# An antibody Fv against the helical face of a MAT1 centre domain protein

The target was a Cdk-activating kinase assembly factor MAT1 centre domain-containing protein from Eubacteriales: MCLKQKGRETLQGNVIDSWEERLRLTLDHFRNENMADFRKNSEAYRRLVREEEEAYAKLDTLNLTEEQREIIEEAFEAQSAAEAEYATESYFCGIADCIRFLKYIEGPRGE

The starting binder was an antibody Fv: VH: EVQLVESGGGLVQPGGSLRLSCAASGFTFEYRTMNWVRQAPGKGLEWVGQIKKLADSYTTHYAESVKGRFTISRDDSKNSLYLQMNSLKTEDTAVYYCARDGPRGTERLDYWGQGTTVTVSS VL: DIVMTQTPLSLSVTPGQPASISCKSSQSLVDYPEYNRLNWVLQKPGQSPQRLIYEASKRSSGVPDRFSGSGSGTDFTLKISRVEAEDVGVYYCMQVLDGGTFGQGTKLEIK

Structure prediction before any mutation:
Amino acid sequence: MCLKQKGRETLQGNVIDSWEERLRLTLDHFRNENMADFRKNSEAYRRLVREEEEAYAKLDTLNLTEEQREIIEEAFEAQSAAEAEYATESYFCGIADCIRFLKYIEGPRGE
Amino acid sequence: EVQLVESGGGLVQPGGSLRLSCAASGFTFEYRTMNWVRQAPGKGLEWVGQIKKLADSYTTHYAESVKGRFTISRDDSKNSLYLQMNSLKTEDTAVYYCARDGPRGTERLDYWGQGTTVTVSS
Amino acid sequence: DIVMTQTPLSLSVTPGQPASISCKSSQSLVDYPEYNRLNWVLQKPGQSPQRLIYEASKRSSGVPDRFSGSGSGTDFTLKISRVEAEDVGVYYCMQVLDGGTFGQGTKLEIK
């Protein structure tokens, strides 16, 4: 559907003040849908996810206090947030590079 | 220390609307998926829905019993979770809890608030 | 929709004796690579619910080691090796694979 509405909207529970923010969240949804097959079917990815979870589970061997465990959990979530931002930007850059590359190949009028 | 404090409960007539809030402190709110869970008087627990963190694009999921009538939202700048309840029914009478998910999406519902009571009655 | 069935719905136990609660799901709760997405939750009288067990068998911080979870796929068990007076309350299993669904609850009482 071609969007004809303008102005402030709530997108997925947050106030979105700009078309840039809406576009980025929309692209994130597309990326997540496209990557669902990858996450399900990639043996290399699945192995790495298992290794990560096994490493994380070793925290249970340290007799951490609740406070110590919360600090460590916050650090992992901070890393996850940075990785998500990188993935969003990388996906957007890939689209932009693809468009740029196609213009090179085709030239000004369908070359 | 992690704290979750619900508010906004009250008495409302069938067909009415009500908005619940949950104030979070003691952790980085934007890093966590948040949930609503309810408990009708004398009954068991029922999961209402969740809203994922920014890293998961704020996606929402709802129990079938509330889909289309309830909307979960969050404002990370205010460390706040919300539940907008529309077209309320007497069956929606319950104590409503907010609850936080643990890290990495694999540890669910690690902290719970004290609850706020919603009564839907004529 | 995933249906969760608990047995028994009520349990009366002499202090110091073991207790066992069964939970069955209508679908496998295994998530890649081999995680069982099942929580056990306790609600003590007059209190908010609290998580006891996650991923079928891992104890949450501060949960005594007399509590243990086991099982996989569709069949899960919570065991209390020696019931104490403070263990009174309602125990719920909850599938956390797809949204969330609680079992009916098992009320534990002291004889």

Binder residues are marked HC (heavy chain) or LC (light chain) and numbered sequentially along each chain; unmarked residues belong to the target. All structures and outcomes were computed, and would need testing by experiment.

The site was helical and largely acidic. HC R32, HC K53 and HC R104 formed salt bridges with target E70, E77 and E52, respectively. HC T28 hydrogen-bonded to E74, and HC Y31 lay against E74, E77, A78 and A81. LC Y32 met a basic residue, R46.

Each mutant was made from, and compared with, the best design so far, called the reference.

## CDR-H3 and the surrounding loops

HC R104L was predicted to be neutral. The arginine had paired with E52 and made a backbone hydrogen bond to E77, whereas leucine rested against E53, Y56 and F76. The pose shifted, bringing HC V2 onto E70, HC P103 onto Y56 and HC R100 into a salt bridge with E73. The new contacts apparently only offset those lost, and the starting design remained the reference.

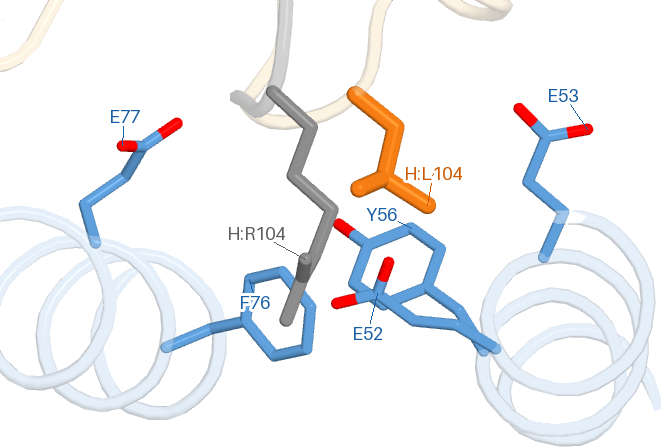
HC R104L beside target E52, E53, Y56, F76 and E77, with the old side chain gray, the new one orange and target residues blue. Only one of the repeated predictions is pictured each time, with dashes for its possible hydrogen bonds; only those that persist from model to model count as bonds in the text.

The mutant combining HC F27E and LC S61R was predicted to bind far worse and was dropped. HC F27 had only grazed E70, while LC S61 had lain against E66. The mutant could not be placed reliably on the target. A glutamate near E70 may have been repelled, or losing the aromatic ring may have unsettled CDR-H1, but neither substitution was tested alone.

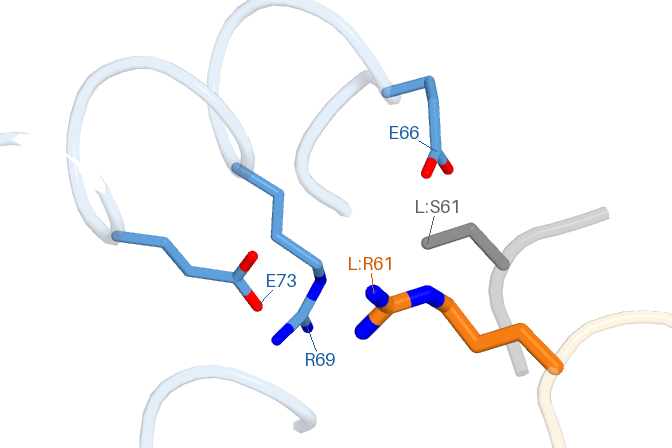
LC S61R with target E66, R69 and E73.

HC G105R underperformed in silico and was not kept. The glycine had made no lasting contact, and the mutant gave no dependable pose, so contacts did not explain the loss. A long side chain may have crowded the loop or altered its shape, despite a charge suited to this surface.

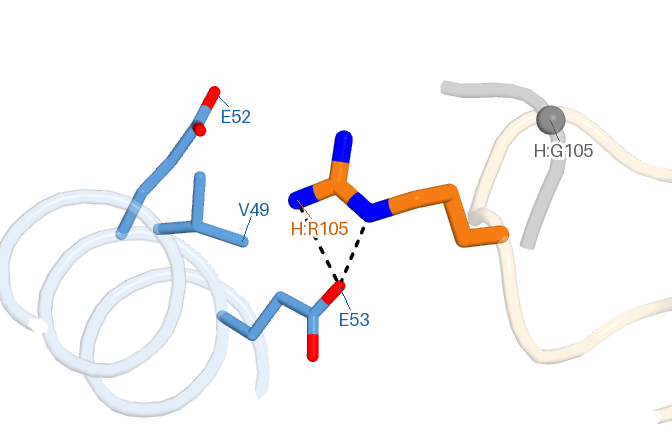
HC G105R with target V49, E52 and E53.

For HC R32T with HC P103A, the predicted effect was strongly negative, and the reference stood. The pair removed both the arginine that bridged to E70 and the proline ring that sat on E73, and the binding geometry became uncertain. Lost charge pairing, a looser CDR-H3 or both could have been responsible.

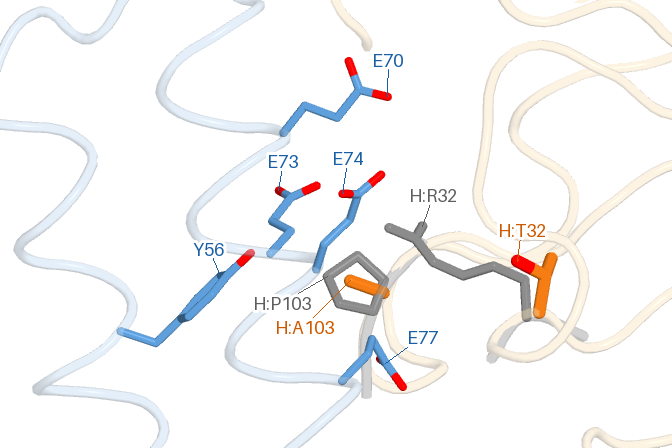
HC R32T and HC P103A with target Y56, E70, E73, E74 and E77.

LC E34P made no appreciable difference to predicted binding and was not retained. Neither glutamate nor proline engaged the target consistently, which probably explained why such different residues were tolerated.

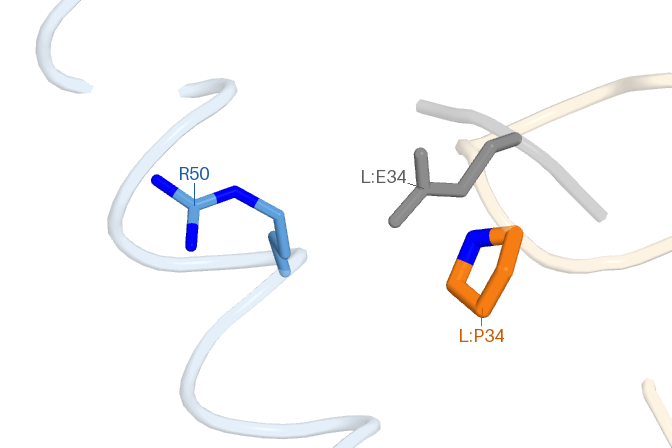
LC E34P with target R50.

## The glutamates from E66 to E85

HC Y111R was predicted to be beneficial, and this mutant became the reference. The tyrosine had lacked a regular partner on the target, but arginine formed a salt bridge with E70. Its length and positive charge seemed well suited to reaching the acidic helix from the base of CDR-H3.

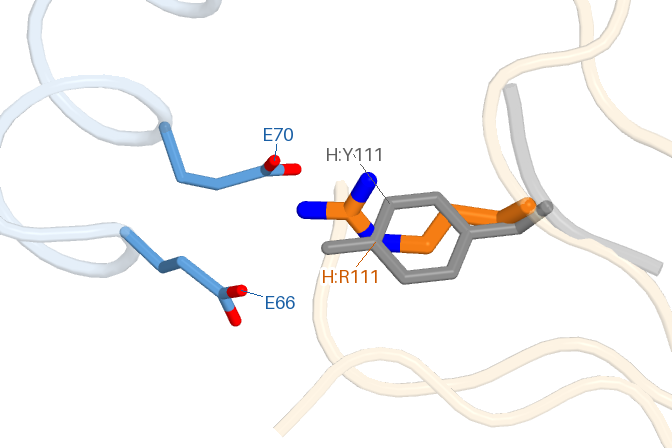
HC Y111R with target E66 and E70.

With HC T28Y, the Fv was far less likely to bind, by the model, so threonine stayed. It had held E74 through both backbone and side-chain hydrogen bonding, whereas the mutant had no trustworthy pose. The large ring probably could not position its hydroxyl as the short threonine had.

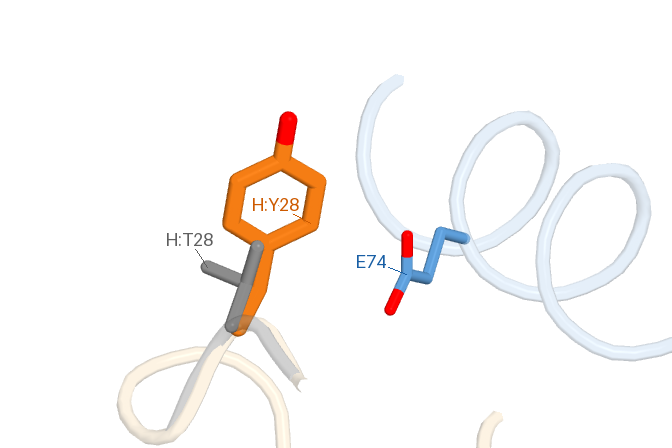
HC T28Y with target E74.

HC T28M was predicted to bind worse and was also set aside. Methionine still touched E74, but the hydrogen bonding was gone. Together, the substitutions at this position suggested that E74 was best met by a small hydrogen-bond donor.

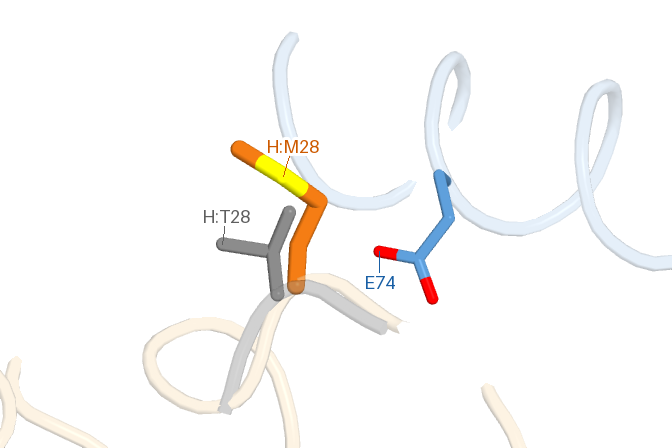
HC T28M with target E74.

HC L54R outperformed the reference in silico and was carried forward. Leucine had merely brushed R8, while arginine formed salt bridges with E21 and E85. It also came near the like-charged R24, but attraction to the carboxylates appeared to outweigh that cost.

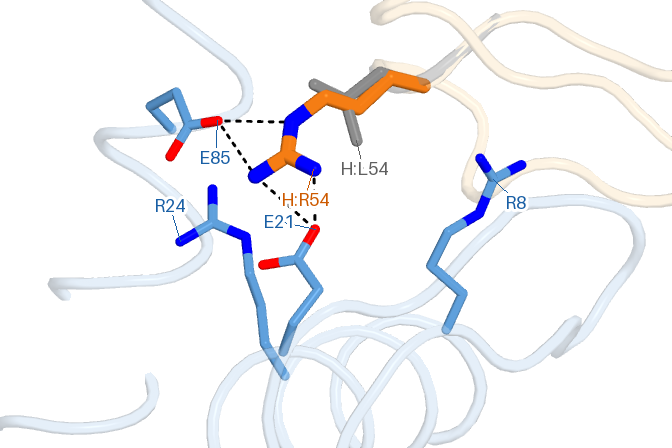
HC L54R with target R8, E21, R24 and E85.

## The helix from R46 to Y56

Combining the reversion HC R111Y with LC Y32D had a neutral predicted effect. HC R111 had been bridging to E66 and E70, and tyrosine offered only a hydrogen bond to E66. LC Y32 had rested on R46 and V49 and hydrogen-bonded to the R46 backbone; aspartate instead formed salt bridges with R46 and R50. LC Y35 also gained a hydrogen bond to the backbone of E53. Gains on one chain may have balanced losses on the other, although the pair could not establish this. The reference kept HC R111 and LC Y32.

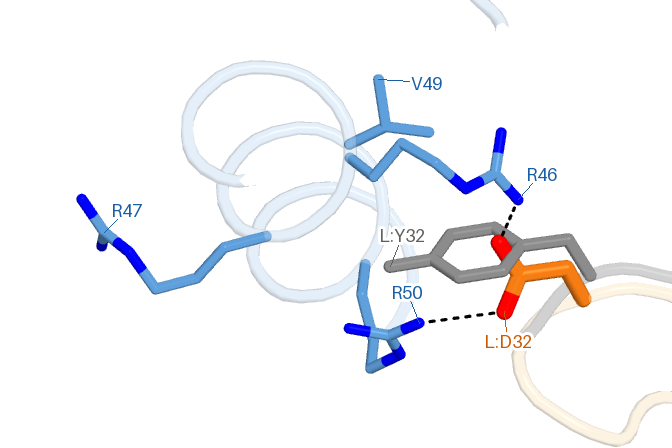
LC Y32D with target R46, R47, V49 and R50.

The mutant carrying HC R104M and HC G105P was predicted to bind better and became the reference. Methionine gave up the arginine's salt bridge, by then with E53, and its backbone hydrogen bond to E77. It kept the packing against E53, Y56 and F76 and extended it to E52. Proline settled against E53, where glycine had made no stable contact. Elsewhere, HC K53 gained packing against E77, HC R100 bridged to E73, and HC E107 met Y56. A flexible nonpolar side chain on a stiffer loop may have seated CDR-H3 better, but the gain could be assigned only to the pair.

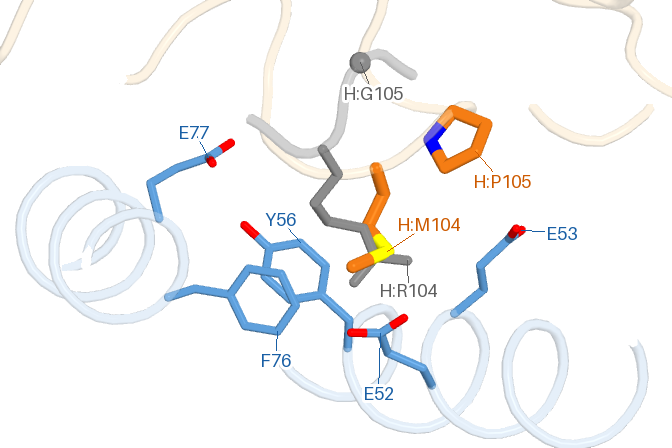
HC R104M and HC G105P with target E52, E53, Y56, F76 and E77.

HC M104G together with HC P105I was predicted to be deleterious, and neither was kept. Glycine recovered the backbone hydrogen bond to E77 but lost all of the methionine's packing, and isoleucine scarcely reached E53. LC Y54 gained a hydrogen bond to R69, while HC K53 lost its packing against E77. Reduced cover over Y56 and F76 and a more flexible loop were both plausible causes.

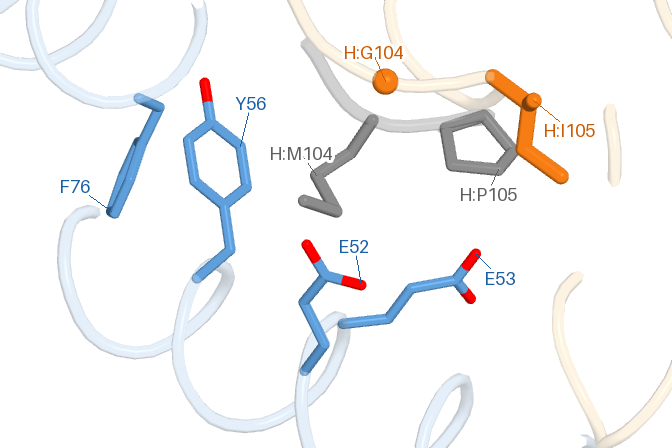
HC M104G and HC P105I with target E52, E53, Y56 and F76.

HC E107Q performed about as well as the reference in silico and was not adopted. Glutamate had formed a salt bridge with R69 while lying close to the like-charged E73. Glutamine stayed against Y56 but removed attraction and repulsion alike, changes that may have cancelled. The packing of HC K53 against E77 was also lost.

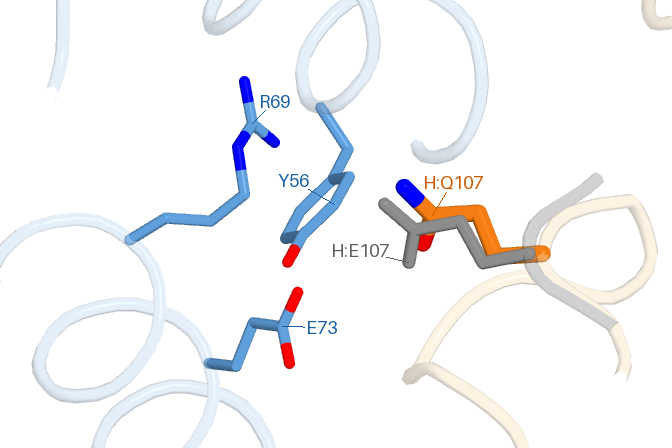
HC E107Q with target Y56, R69 and E73.

On its own, LC Y32D was predicted to be neutral, leaving the reference unchanged. Aspartate again bridged to R46 and R50, replacing the tyrosine's packing against R46, while HC P105 lost contact with E53. Charged groups must shed water to pair, which may explain why these salt bridges brought no net advantage over an aromatic ring.

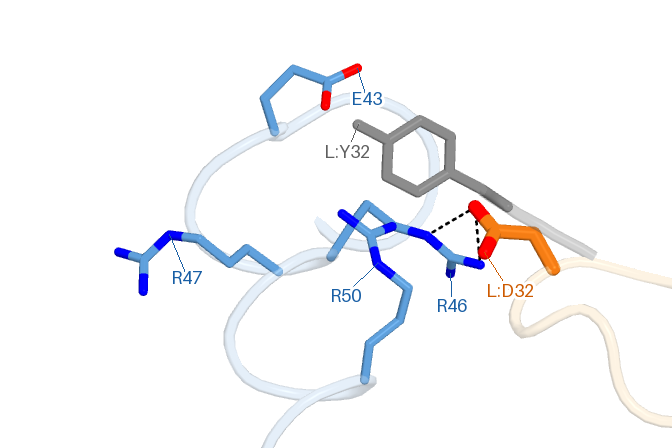
LC Y32D with target E43, R46, R47 and R50.

The pair HC P103V and HC P105E underperformed in silico and was discarded. Valine preserved the contacts of HC P103 with Y56, E73 and E77 and added F76, but the glutamate did not maintain contact with E53. LC K58 replaced LC R37 as a salt-bridge partner of E53, HC S57 lost a hydrogen bond to N32, and HC K53 no longer packed against E77. Repulsion between the new glutamate and E53, or the loss of the prolines' rigidity, may have disturbed the wider interface.

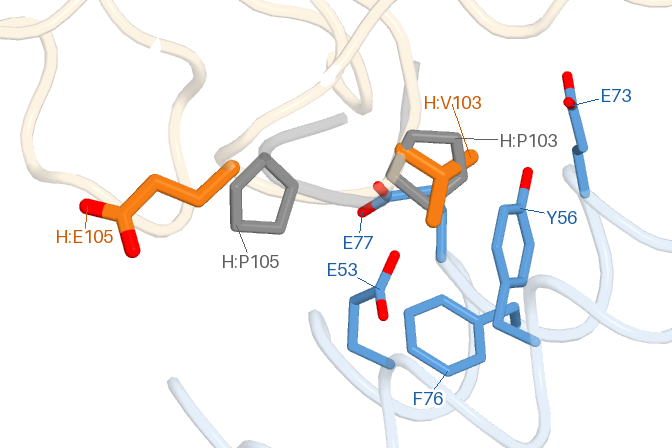
HC P103V and HC P105E with target E53, Y56, E73, F76 and E77.

## The interface as a whole

The best design carried HC L54R, HC R104M, HC G105P and HC Y111R. It was predicted to bind far better than the starting Fv, although its interface was modelled with only moderate confidence.

Its sequence was: VH: EVQLVESGGGLVQPGGSLRLSCAASGFTFEYRTMNWVRQAPGKGLEWVGQIKKRADSYTTHYAESVKGRFTISRDDSKNSLYLQMNSLKTEDTAVYYCARDGPMPTERLDRWGQGTTVTVSS VL: DIVMTQTPLSLSVTPGQPASISCKSSQSLVDYPEYNRLNWVLQKPGQSPQRLIYEASKRSSGVPDRFSGSGSGTDFTLKISRVEAEDVGVYYCMQVLDGGTFGQGTKLEIK

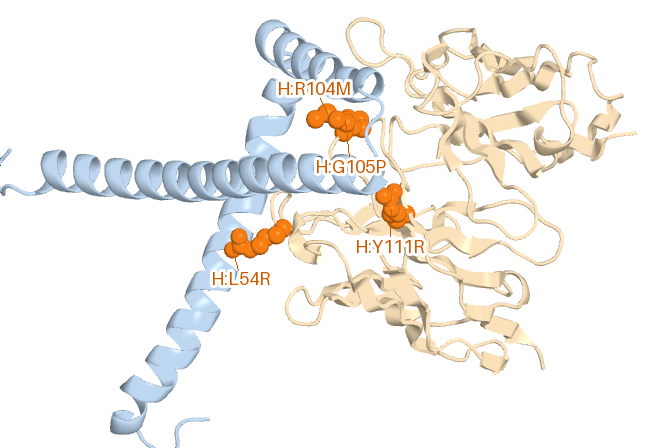
The whole complex, with the target pale blue, the binder pale orange and the side chains introduced by HC L54R, HC R104M, HC G105P and HC Y111R as orange spheres.

The predictions favored basic side chains placed along the target's glutamates: HC R111 at E66 and E70, HC R32 at E70, E73 and E74, HC R100 at E70 and E73, HC K53 at E77, and HC R54 at E85. Single substitutions supported HC R111 and HC R54, while the case for the others rested mainly on modelled contacts. Opposite E74, the small, hydrogen-bonding HC T28 was preferred.

Around E53, Y56 and F76, the predictions favored a nonpolar CDR-H3 tip, with HC M104 flanked by HC P103 and HC P105. There was more latitude at LC 32 (tyrosine or aspartate), LC 34 (glutamate or proline) and HC 107 (glutamate or glutamine).

The models argued against bulky residues at HC 28 and arginine at HC 105, so positive charge was not useful everywhere. On the evidence of paired substitutions only, they also discouraged placing glutamate at HC 27 or HC 105, removing HC R32, and stripping the CDR-H3 tip of its methionine or prolines.